Engineer: The target is an ABM domain-containing protein: MTISVIANIKAKSDQKETLEALLKSVIEPTLQEEGCLKYELYISENDSSRYFFLEEWRSREDLNIHLASDYIQSLFGNIQSLIESSDIVEIKKI

The starting antibody Fv, numbered sequentially along each chain, is: VH: QVQLQQPGAELVKPGASVKLSCKASGYTSKYTGIHWVKQRPGRGLEWIGRIDLDNGGTAYNEKFKSKATLTVDKPSSTAYMALSSLTSADSAVYYCARLLVLNSTLTFYWGQGTTLTVSS VL: QAVVTQESALTTSPGETVTLTCRSSTGAVTTNNVANWVQEKPDHLFTGLIGGMNKRAPGVPARFSGSLIGDKAALTITGGQTEDEAIYFCALFYDFFWVFGGGTKLTVL

Analyst: All structures and binding outcomes here are predictions, untested by experiment.

Engineer: The first design combines VH R50K, VH S104T and VL V34T. VH Arg50 hydrogen-bonds to the target's Gln73 and Ser74, VH Ser104 bonds to its Gly35 backbone, and VL Val34 rests against its Asn64, Ile65 and Ala68. What happens?

Analyst: Computed binding drops sharply. No reliable pose emerges, and the three mutations cannot be judged separately.

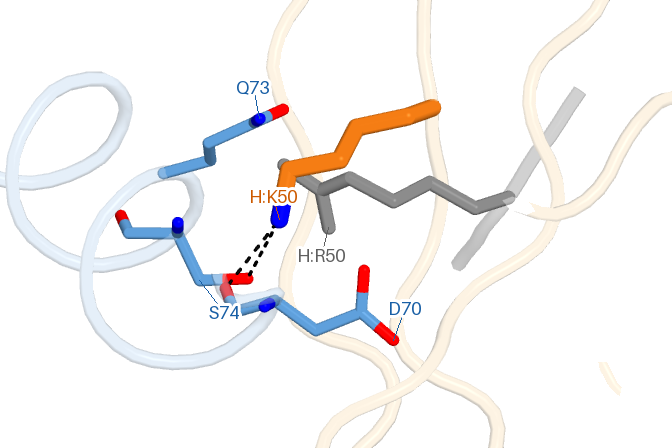
VH R50K near Asp70, Gln73 and Ser74, with the old side chain gray, the new one orange and target residues blue. Only one of the repeated predictions is pictured each time, with dashes for its possible hydrogen bonds; a bond that most other predictions lack is treated as absent in the text.

Engineer: What about VH R50Y alone, at that CDR-H2 contact with target Gln73 and Ser74?

Analyst: It ranks lower, with an uncertain pose. Tyrosine probably cannot replace arginine's flexible reach and multiple hydrogen-bond donors.

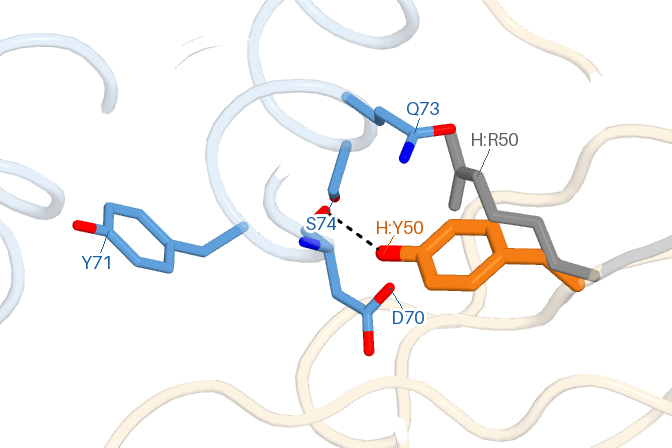
VH R50Y beside target Asp70, Tyr71, Gln73 and Ser74.

Engineer: In CDR-H3, VH Val101 packs against target Glu33 and Ile65. How does V101I fare?

Analyst: It ranks better and becomes the template. Isoleucine keeps both partners, and its extra carbon may fill the space more snugly, although VH Arg50 stops packing against target Gln73.

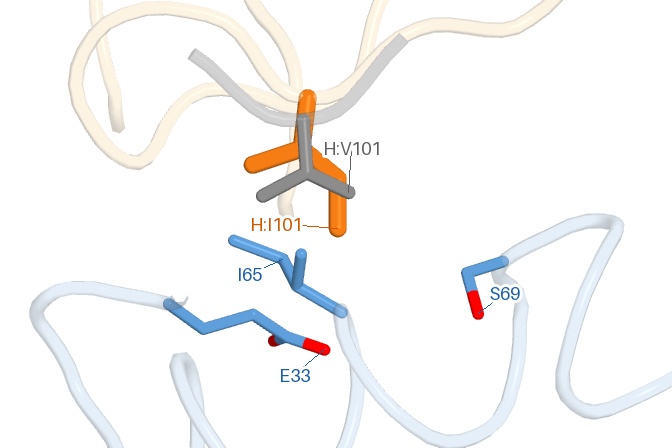
VH V101I with target Glu33, Ile65 and Ser69.

Engineer: And VL K55R? That CDR-L2 lysine sits near the target's similarly charged Arg58.

Analyst: Computed binding goes up, so the template gains this mutation too. Arginine remains near Arg58 but adds a hydrogen bond to target Ser59 and a salt bridge to Asp62, which likely outweigh the repulsion.

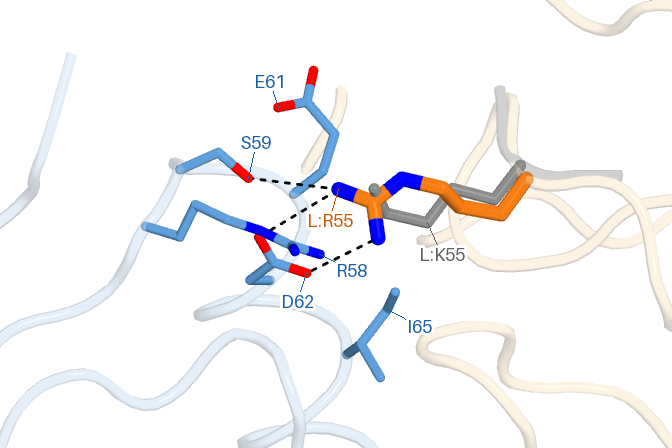
VL K55R among target Arg58, Ser59, Glu61, Asp62 and Ile65.

Engineer: VL Trp98 in CDR-L3 only grazes target Ala68. What does W98Y do?

Analyst: The calculation strongly disfavors it and finds no dependable pose. So faint a contact doesn't explain that; tryptophan may instead support the antibody's own loops.

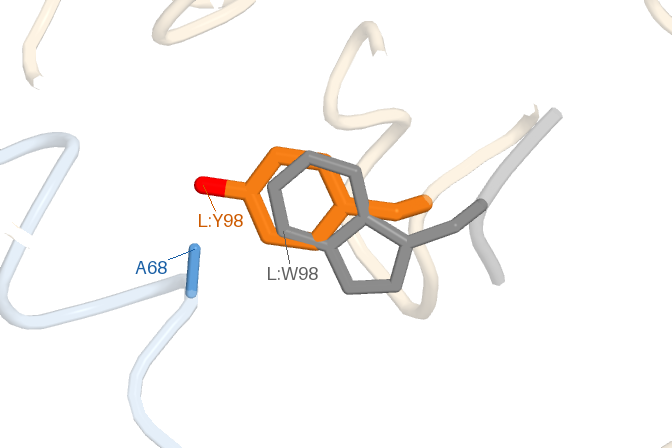
VL W98Y overlaid on the template's pose, near target Ala68.

Engineer: Take VH R50Y, VH L106E and VL G52P together. In this template, VH Arg50 lies against target Gln73, VH Leu106 covers Ile65 and Ala68, and VL Gly52 brushes Glu61 and Ile65.

Analyst: That ranks far lower, without a settled pose. R50Y is already unfavorable alone. A charge on a hydrophobic patch or a backbone-restricting proline could add to the cost.

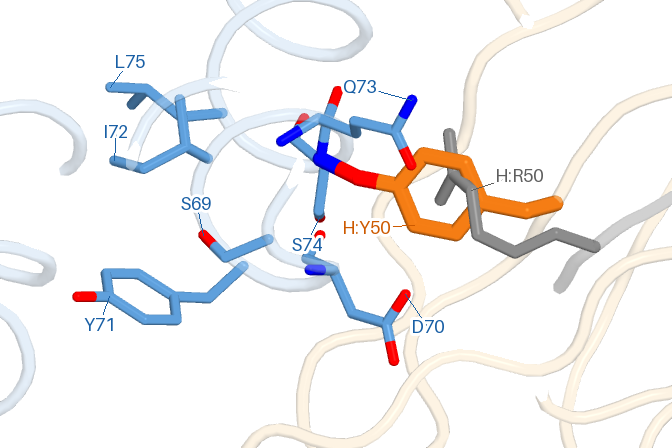
VH R50Y beside the target stretch from Ser69 to Leu75.

Engineer: How about VH L99E, where the CDR-H3 leucine lightly touches target Ala68 and Asp70?

Analyst: It is expected to be a much weaker binder, and its placement is unclear. Glutamate would plausibly repel Asp70.

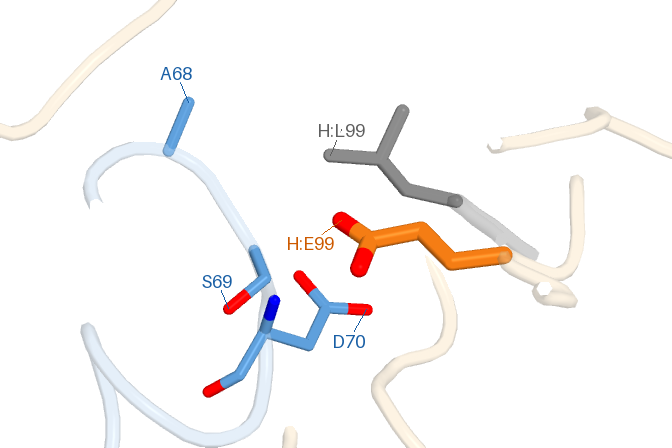
VH L99E overlaid on the template's pose, near target Ala68, Ser69 and Asp70.

Engineer: VH Gly57 in CDR-H2 has no consistent target contact. What comes of G57F?

Analyst: The ranking is essentially unchanged, and the template stays. The ring settles on target Ser74 and Gly77, and VH Arg50 gains a salt bridge to Asp70, but these bring no clear benefit.

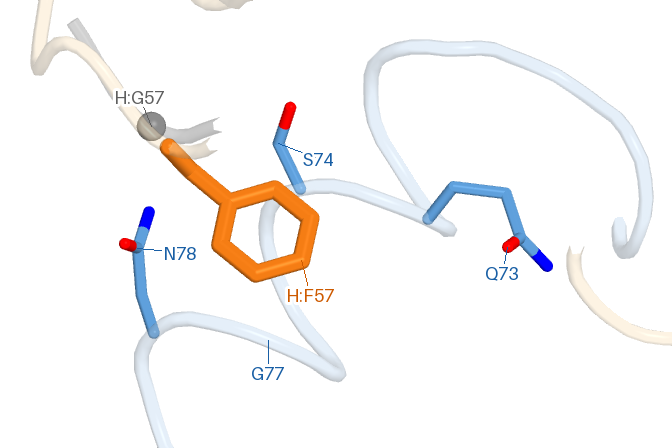
VH G57F near target Gln73, Ser74, Gly77 and Asn78.

Engineer: And VH S104T by itself? The CDR-H3 serine now hydrogen-bonds to target Glu34 and Arg58.

Analyst: Computed binding falls steeply, leaving no trustworthy pose. Threonine keeps the hydroxyl, so its added methyl probably crowds the site or distorts the loop. This could also account for the first design's result.

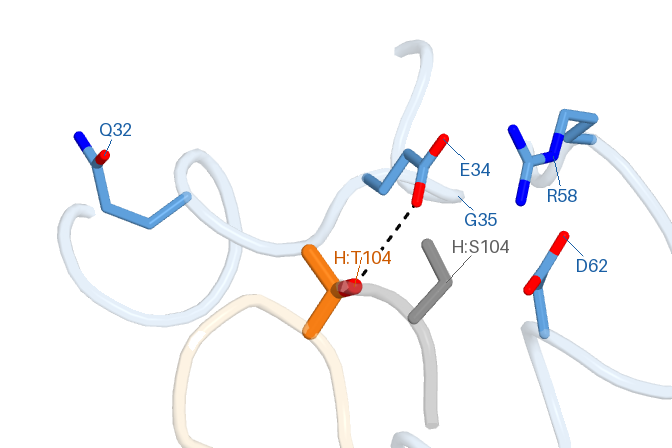
VH S104T with target Gln32, Glu34, Gly35, Arg58 and Asp62.

Engineer: Suppose VH G57F joins VL T31D and VL N54S. The glycine has no regular partner, VL Thr31 bonds to target Asn64 through backbone and side chain, and VL Asn54 skims Glu61.

Analyst: This ranks higher, and all three enter the template. VH Phe57 again covers target Ser74 and Gly77. VL Asp31 keeps the backbone bond to Asn64 and packs on Arg60, though near the negative Glu61. That glutamate gains a hydrogen bond from VL Ser54 and a salt bridge from VL Arg55. Since G57F alone is neutral, the VL pair may matter more, but neither is isolated.

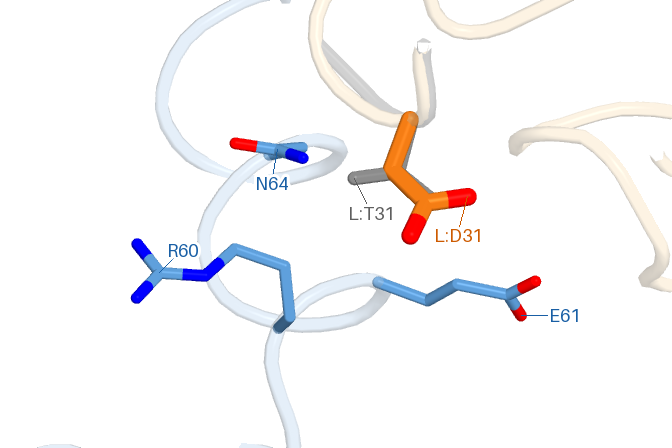
VL T31D beside target Arg60, Glu61 and Asn64.

Engineer: Next come VH K30Y, VH L106T and VL D31G. VH Lys30 has no stable target contact, VH Leu106 sits on Ile65 and Ala68, and VL Asp31 meets Arg60 and Asn64.

Analyst: The design ranks much worse. VH Tyr30 reaches target Glu28, Pro29 and Gln32, but VH Thr106 loses Ala68, VL Gly31 loses Arg60, and VL Asn32 no longer bonds to Asn64. Losses in the core may outweigh gains at the rim.

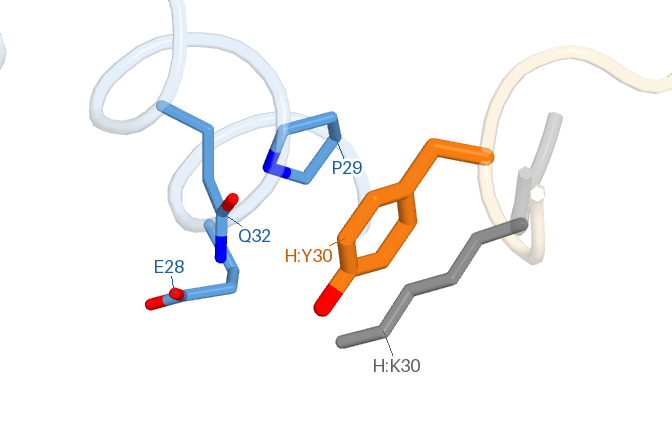
VH K30Y near target Glu28, Pro29 and Gln32.

Engineer: What of VH R50H, VH L99R and VL W98I? VH Arg50 pairs with target Asp70 and packs on Gln73, VH Leu99 leans on Asp70, and VL Trp98 grazes Ala68.

Analyst: Computed binding goes down. VH Arg99 forms a salt bridge to Asp70 and bonds to the Ala68 backbone, but VH His50 scarcely reaches Asp70 and VL Ile98 loses contact. VL Asn32 and VL Asp95 also lose hydrogen bonds, while others form elsewhere. Relocating the salt bridge apparently doesn't make up for these losses.

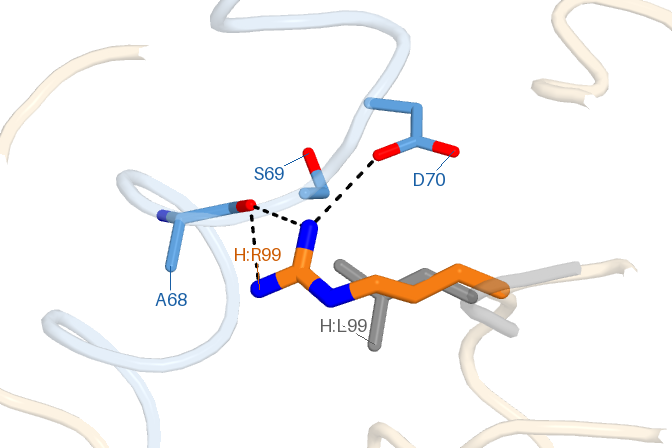
VH L99R with target Ala68, Ser69 and Asp70.

Engineer: VL Phe93 in CDR-L3 lies against target Ala68 and Gln73. How does F93S compare?

Analyst: The calculation disfavors it. Serine keeps only a faint touch on Ala68, and VL Asp95 loses its backbone bond to Gln73. Despite small gains elsewhere, the ring's bulk seems needed here.

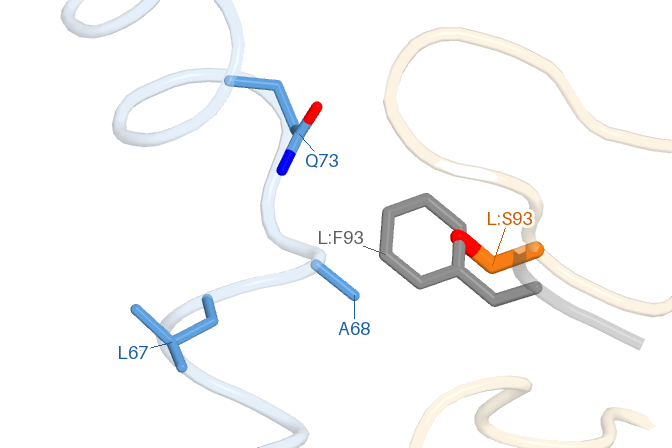
VL F93S near target Leu67, Ala68 and Gln73.

Engineer: And VH Y31G, where the CDR-H1 tyrosine packs against target Tyr71?

Analyst: Computed binding holds about level, so the template stands. Glycine makes a backbone-to-backbone hydrogen bond with Tyr71, and VH Asp52 packs against target Ser74, perhaps offsetting the missing ring.

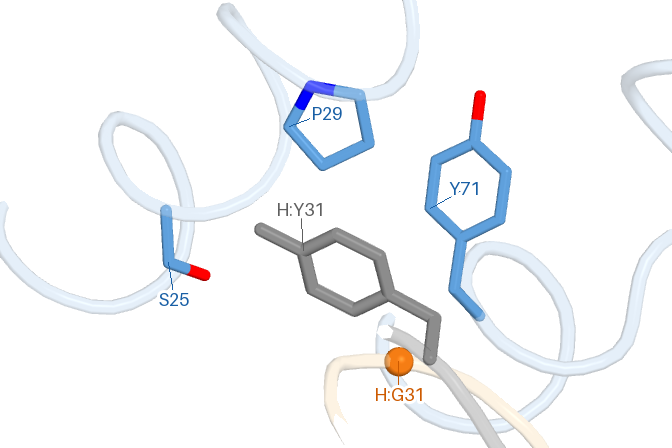
VH Y31G with target Ser25, Pro29 and Tyr71.

Engineer: Consider VH N103G, VH S104G and VL N32R. VH Asn103 brushes target Glu34, VH Ser104 bonds to Glu34 and Arg58, and VL Asn32 bonds to Asn64.

Analyst: It ranks about the same and isn't carried forward. Those hydrogen bonds give way to light touches, while VL Asp31 is no longer close to target Glu61. Tolerance of glycine, at least in this combination, suggests that small size matters more than the hydroxyl at VH 104.

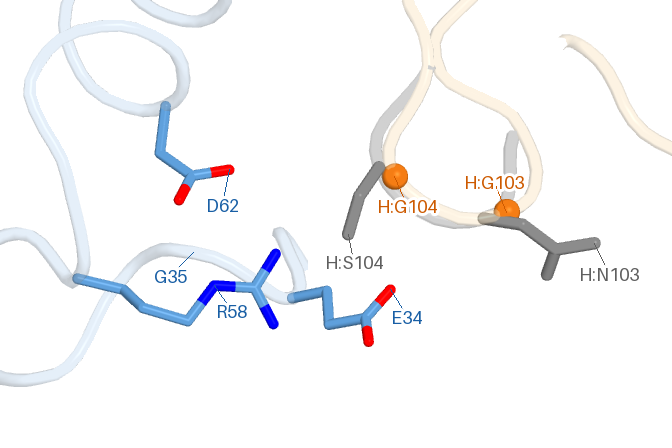
VH S104G and N103G near target Glu34, Gly35, Arg58 and Asp62.

Engineer: Which design is best overall?

Analyst: The one carrying VH G57F and V101I with VL T31D, N54S and K55R. It ranks far above the start, with a confidently predicted interface: VH: QVQLQQPGAELVKPGASVKLSCKASGYTSKYTGIHWVKQRPGRGLEWIGRIDLDNGFTAYNEKFKSKATLTVDKPSSTAYMALSSLTSADSAVYYCARLLILNSTLTFYWGQGTTLTVSS VL: QAVVTQESALTTSPGETVTLTCRSSTGAVTDNNVANWVQEKPDHLFTGLIGGMSRRAPGVPARFSGSLIGDKAALTITGGQTEDEAIYFCALFYDFFWVFGGGTKLTVL

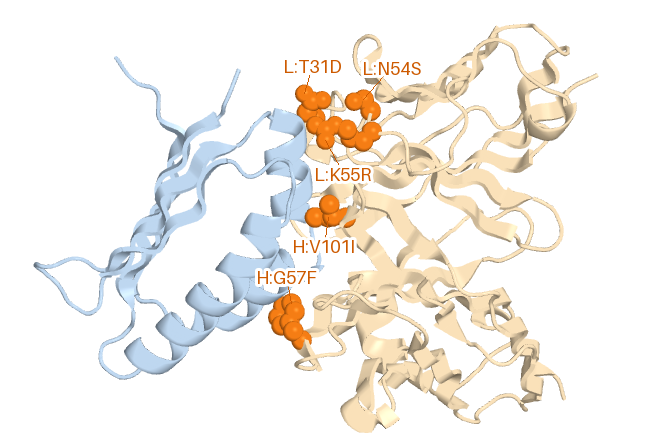
The final complex, with the target pale blue, the antibody pale orange and mutated side chains as orange spheres.

Engineer: What does this target want from a binder?

Analyst: The predictions favor hydrophobic cover for its Ile65 and Ala68, supplied by VH Ile101, VH Leu106, VL Val34 and VL Phe93. Around that patch they favor polar partners: VH Arg50 and VH His35 for target Asp70, VL Arg55 for Ser59, Glu61 and Asp62, and, less certainly, VL Asp31 and VL Ser54 near Arg60 and Glu61.

They favor keeping VH 104 small and retaining VL Trp98. They disfavor replacing VH Arg50, placing an acid at VH 99, shrinking VL Phe93 and, judging only from combinations, making VH 106 polar. Aromatic rings at VH 31 and VH 57 appear optional.